The target was 2'-5' RNA ligase from Devosia.

Target sequence: MALAVSLIFDDDIDKAVRQIWQMLAAEGVCDVMQGLGYPPHVSLLVSDDDAIEADLRSMMAALSQIRAMDLMLGPVRHFPDTSIVWLNCDGGAALMDLHRHLADRAPAGAIRPHYQPGQWTPHVTLQMTGDRVRGEALASSAWSLPRRGRAVRLELARFMPVVPLAGIALS

Starting minibinder: MFGEIIKIEEYTEEELVDYLLKFAKKNNIEISEEDAKEFAKILLKQGGRIDNKRLKNYLAFFLEEQKKKRQ

Computed backbone of the complex, before any changes:
Amino acid sequence: MALAVSLIFDDDIDKAVRQIWQMLAAEGVCDVMQGLGYPPHVSLLVSDDDAIEADLRSMMAALSQIRAMDLMLGPVRHFPDTSIVWLNCDGGAALMDLHRHLADRAPAGAIRPHYQPGQWTPHVTLQMTGDRVRGEALASSAWSLPRRGRAVRLELARFMPVVPLAGIALS
Amino acid sequence: MFGEIIKIEEYTEEELVDYLLKFAKKNNIEISEEDAKEFAKILLKQGGRIDNKRLKNYLAFFLEEQKKKRQ
């Protein structure tokens, strides 16, 4: 179980990523993302500490003027020694500044190390389990060129099971 | 037949750990006792009911996240 603050995409990117989730499930590679119960997303922070939920809600409530941002999504990559396949996510300074802003304000020691400033790899997960080589090849064929997408919502949720807790529309 | 539904509150932590180790073995999922204990605590904190397909997906997700954390 974890708390996460995540960016959610426009309808076009949402559909495109869900189609890859559906394809990987239909090919028998991985059905975890299709069954997740949460939309395609980029996690900015992840914490295993339930005690910081109130702090994260307060941080969310204080973010009154966050603009929607464009992200370049792709290429398809993986994390070493895992089955995790993902889309690279490049939002330039706007994305990195939002991440740093949130990470700097989170309770000390509460955020997973990979989400600390300088350690964070922004990504959209395509596959969590299964045959990584085959899944990556299938996903890369379906997402062969980087695509521009728009992040339109910031959301606090608990994973697993998925429970949305708070959200802000990005304008 | 529908998948088995588990009422989490009916198990002690030790019983749930034992169940998870056997469940993982049946599903060809490698799991340490330490990870089974951690996942059992997560399930007990949530409580409620879970079917075998959802349990398998949650367990698989949890274990891949554990691998990532250890890197």

Nothing here was measured: all structures and effects are predictions.

The first mutant combined the binder mutations Q46N, F61L, E65N and K67R. On the target, Q46 had touched M1 and P161, F61 had covered V32, M128 and M160, E65 had paired with R112, and K67 had grazed D81. The predicted effect was an impairment, so the starting design remained the template. The mutant could not be placed reliably, perhaps because it gave up an aromatic ring and a salt bridge together.

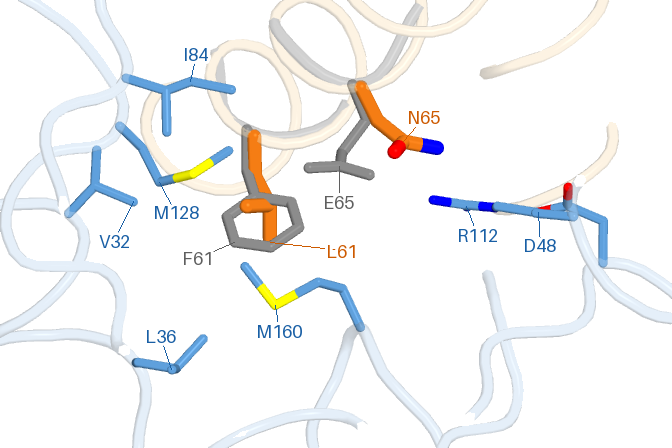
F61L and E65N overlaid on the template's pose near target V32, R112, M128 and M160, with old side chains gray, new ones orange and target residues blue. In every panel, a dashed line is a polar contact in that particular model; some don't hold up in repeat predictions, and the text doesn't count them.

K69Q changed a helix 3 lysine that paired with target D48 but lay against the like-charged R112. It was predicted to enhance affinity and became the template. Glutamine still touched R112 and hydrogen-bonded to the backbone of target H114, while binder K68 traded its bond to that backbone for one to Y115. Relieving the repulsion probably outweighed the lost salt bridge.

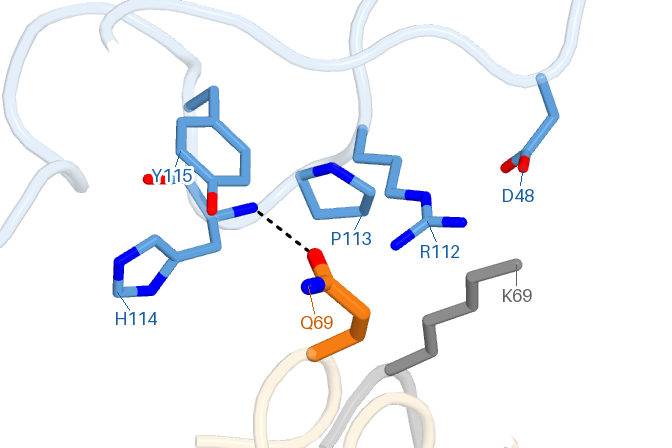
K69Q with target D48, R112 and H114.

F61Y and E65D altered the ring over target V32, M128 and M160 and the acid paired with R112. The modelled interface became stronger, and both were carried forward. Tyrosine kept the ring's contacts, and aspartate kept the salt bridge but left M128. The bond to the target's H114 backbone passed from binder Q69 back to K68. These small shifts did not clearly explain the gain.

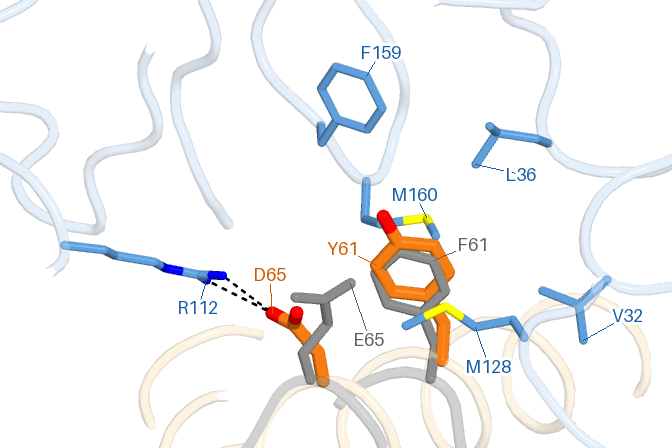
F61Y and E65D with target V32, R112, M128 and M160.

K45Y and E64D came next. K45, in helix 2, had paired with target D50, while E64 lay against target T82, S83, I84 and M128 and hydrogen-bonded to the S83 backbone. A large impairment was predicted, and the template stayed. No dependable pose emerged. Tyrosine could not supply the salt bridge, and aspartate may have been too short to reach S83.

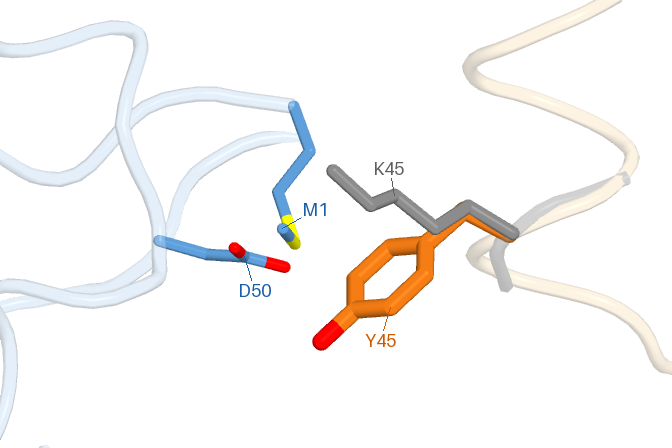
K45Y overlaid on the template's pose, with target M1 and D50.

A60L enlarged a helix 3 residue that only brushed target T129. It was predicted to leave affinity about the same and was not kept. Leucine reached target V32 and T129, but extra contact there apparently added little.

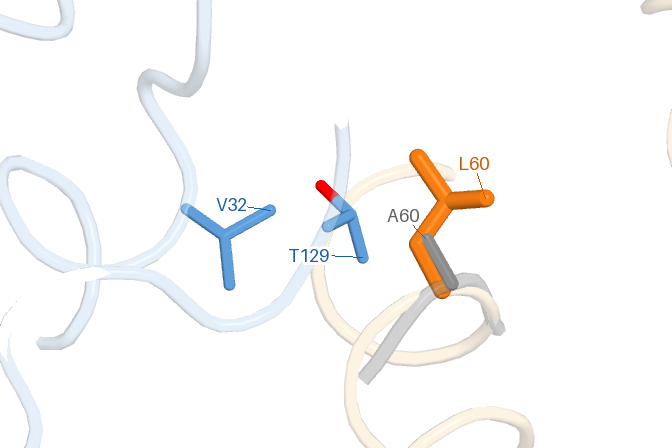
A60L with target V32 and T129.

E64L and Q69A replaced the glutamate bonded to target S83 and the glutamine resting on R112. The computed interface became much weaker, and both were dropped. The binder's position was uncertain. Neither new side chain could form hydrogen bonds, which may have mattered most at the S83 backbone.

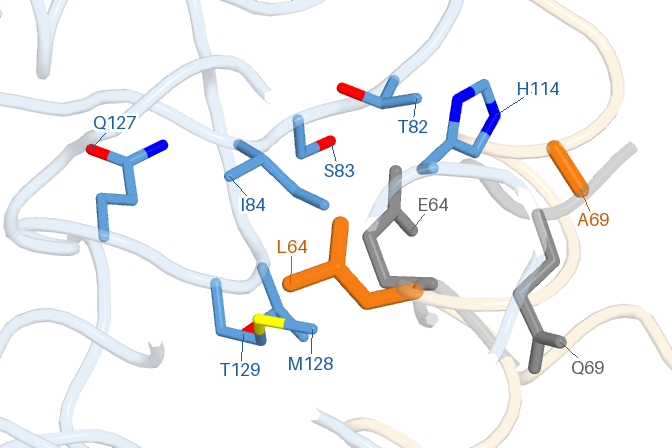
E64L and Q69A overlaid on the template's pose, with target S83, I84 and H114.

I42L, N57K, E64D and Q69E were made together. On the target, I42 had touched M1, N57 had skimmed D31 and V32, E64 had held S83, and Q69 had met R112. The prediction was a severe impairment, leaving the template unchanged. There was no trustworthy pose to inspect, though the recurrence of E64D suggested that charge alone was not enough at that position.

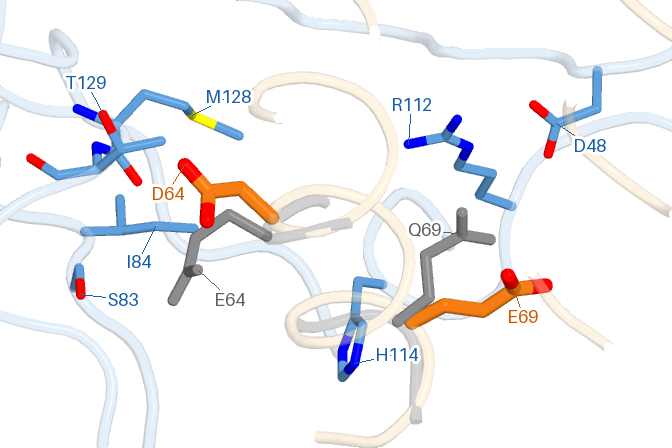
E64D and Q69E overlaid on the template's pose, with target D48, S83 and R112.

Y61R and E64I changed two residues flanking target M128, the first also covering V32 and M160 and the second bonded to S83. They were predicted to reduce affinity sharply and were discarded. The model settled on no clear arrangement. A charge on the hydrophobic patch and a lost hydrogen bond were both plausible causes.

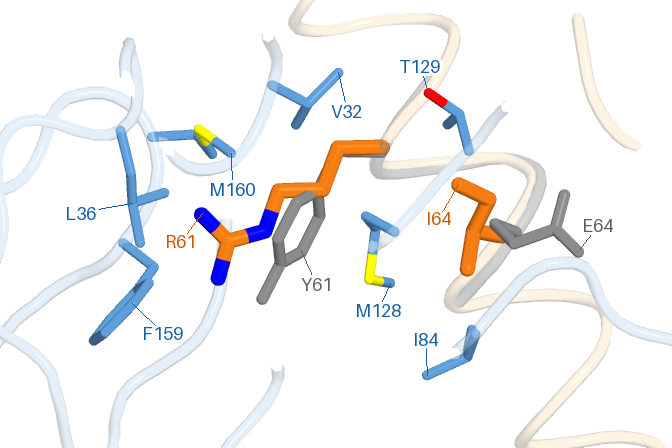
Y61R and E64I overlaid on the template's pose, with target V32, I84, M128 and M160.

K68W replaced a lysine near the end of helix 3 that lay on target F79 and I84 and hydrogen-bonded to Y115, H123 and the H114 backbone. The predicted interface became stronger, making this the template. Tryptophan packed against all five residues and kept the backbone bond to H114, and binder Q46 gained contact with target M160. The broad ring probably filled this largely aromatic pocket better than a flexible chain.

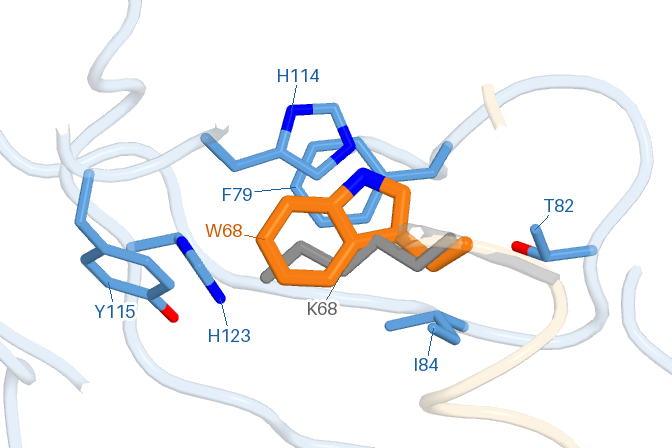
K68W with target F79, I84, H114, Y115 and H123.

E64Y and D65W put aromatics in place of the acids that engaged target S83 and R112. A large impairment was predicted, and neither was retained. The complex could not be modelled with confidence. Bulky rings presumably could not substitute for the two carboxylates.

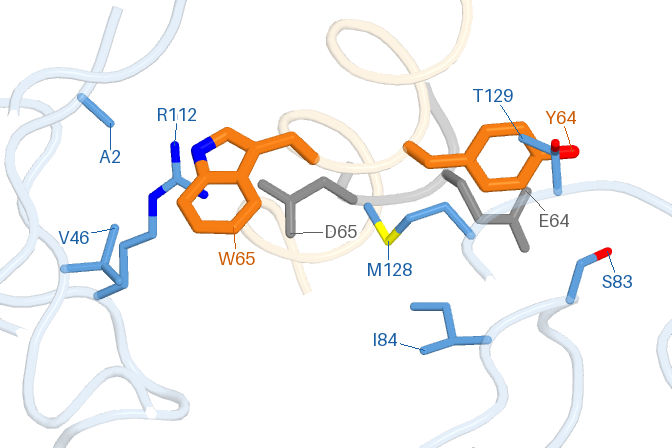
E64Y and D65W with target S83, R112 and M128.

W68Q exchanged the tryptophan lodged among target F79, I84, H114, Y115 and H123. It was predicted to reduce affinity, so tryptophan stayed. Glutamine touched only F79 and I84, and binder Q46 lost target M160. This single mutation supported the idea that the pocket favored a large ring.

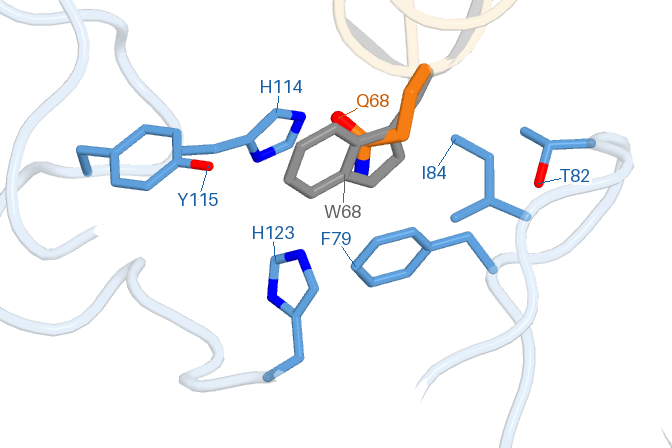
W68Q with target F79, I84, H114, Y115 and H123.

N57E, Y61M, W68K and Q69K ran along helix 3. On the target, N57 had touched V32, Y61 had covered V32, L36 and M128, W68 had filled the aromatic pocket, and Q69 had met R112. The modelled interface became far weaker, and the template stood. No credible pose was found. Undoing two individually favorable mutations, at 68 and 69, likely contributed.

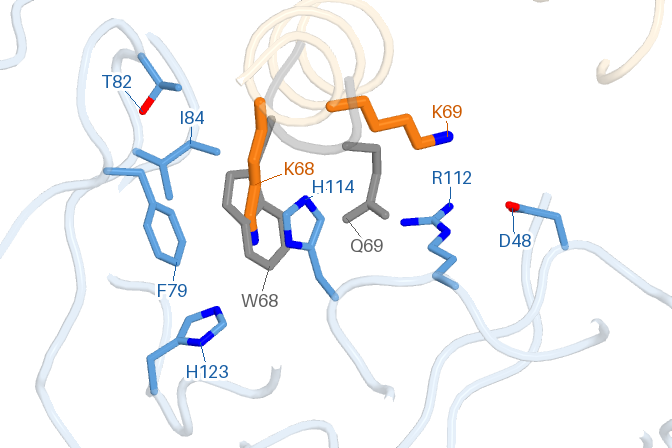
W68K and Q69K with target F79, R112 and H114.

M1S and N57I changed the binder's first residue, which had no steady contact, and the asparagine on target V32. An improvement was predicted, and both entered the template. Isoleucine spread across target D31, V32 and G35. Binder E64 also reached target T129, and W68 gained another hydrogen bond to H114. Serine stayed clear of the target, so nonpolar packing at 57 was the likelier cause, though it was not tested alone.

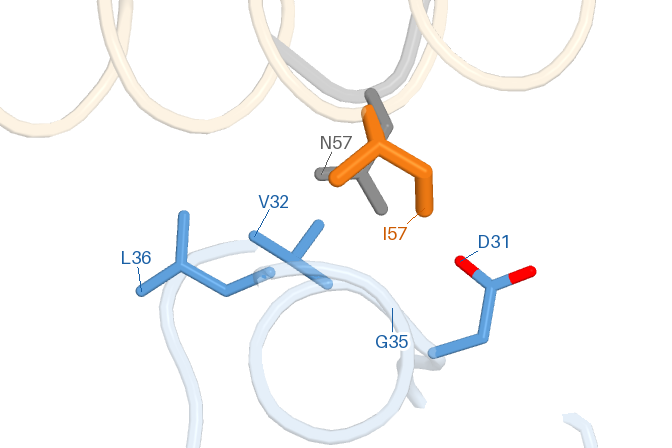
N57I with target D31, V32, G35 and L36.

Q46R, D65Y, K67L and Q69I followed. On the target, Q46 had touched P161, K67 had touched T82, and D65 and Q69 had both engaged R112. The set was predicted to reduce affinity greatly and was left behind. Arginine kept P161, but leucine hardly reached T82. Tyrosine moved to target Y115 and M128, isoleucine moved to H114, and binder W68 lost its added hydrogen bond. Leaving target R112 without either partner may have cost the most.

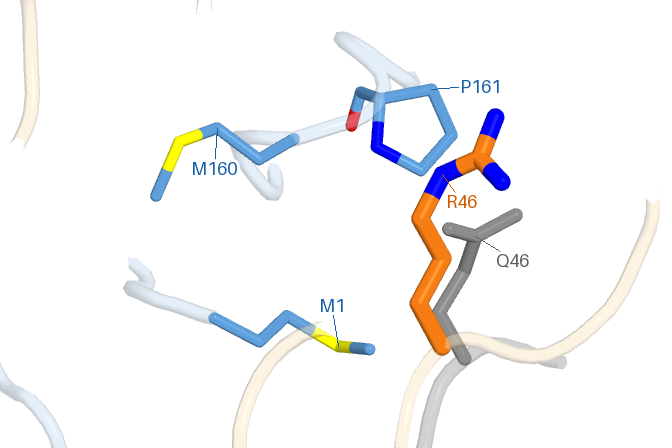
Q46R with target M1, M160 and P161.

I29L, Q46A, R54K and K56R were combined. Q46 had rested on target P161 and R54 had hydrogen-bonded to the backbone of target G35, while I29 and K56 had no lasting contacts. The computed interface became stronger, and all four were kept. Alanine and lysine preserved the old contacts, leucine stayed off the target, and R56 formed a salt bridge with target D31. That pairing was a plausible but unisolated source of the gain.

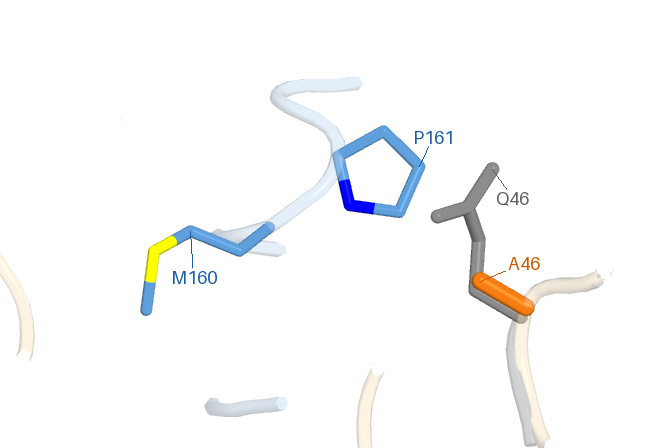
Q46A with target M160 and P161.

This last template was the best design, with a confidently modelled interface and a predicted large advantage over the start.

Final sequence: SFGEIIKIEEYTEEELVDYLLKFAKKNNLEISEEDAKEFAKILLKAGGRIDNKKLRIYLAYFLEDQKWQRQ

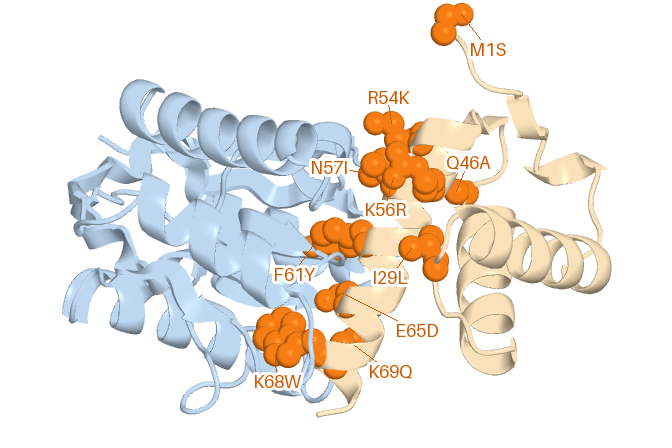
The final complex, with the target pale blue, the binder pale orange and side chains differing from the start as orange spheres.

The predictions favored an interface carried mainly by binder helix 3. The clearest preferences were tryptophan at 68, in the target's pocket of F79, I84, H114, Y115 and H123, and neutral glutamine rather than lysine at 69, beside target R112. The hydrophobic surface around target V32, L36, M128 and M160 suited isoleucine at 57 and aromatics at 58, 61 and 62. Polar anchors came from glutamate at 64 for the target's S83 backbone, aspartate at 65 for R112, and arginine at 56 for D31.

The predictions argued against a smaller residue at 68 or a positive charge at 69, and added bulk at 60 brought no benefit. Every mutant that replaced E64, removed the acid at 65 or lost the ring at 61 also fared worse, although each carried other mutations too.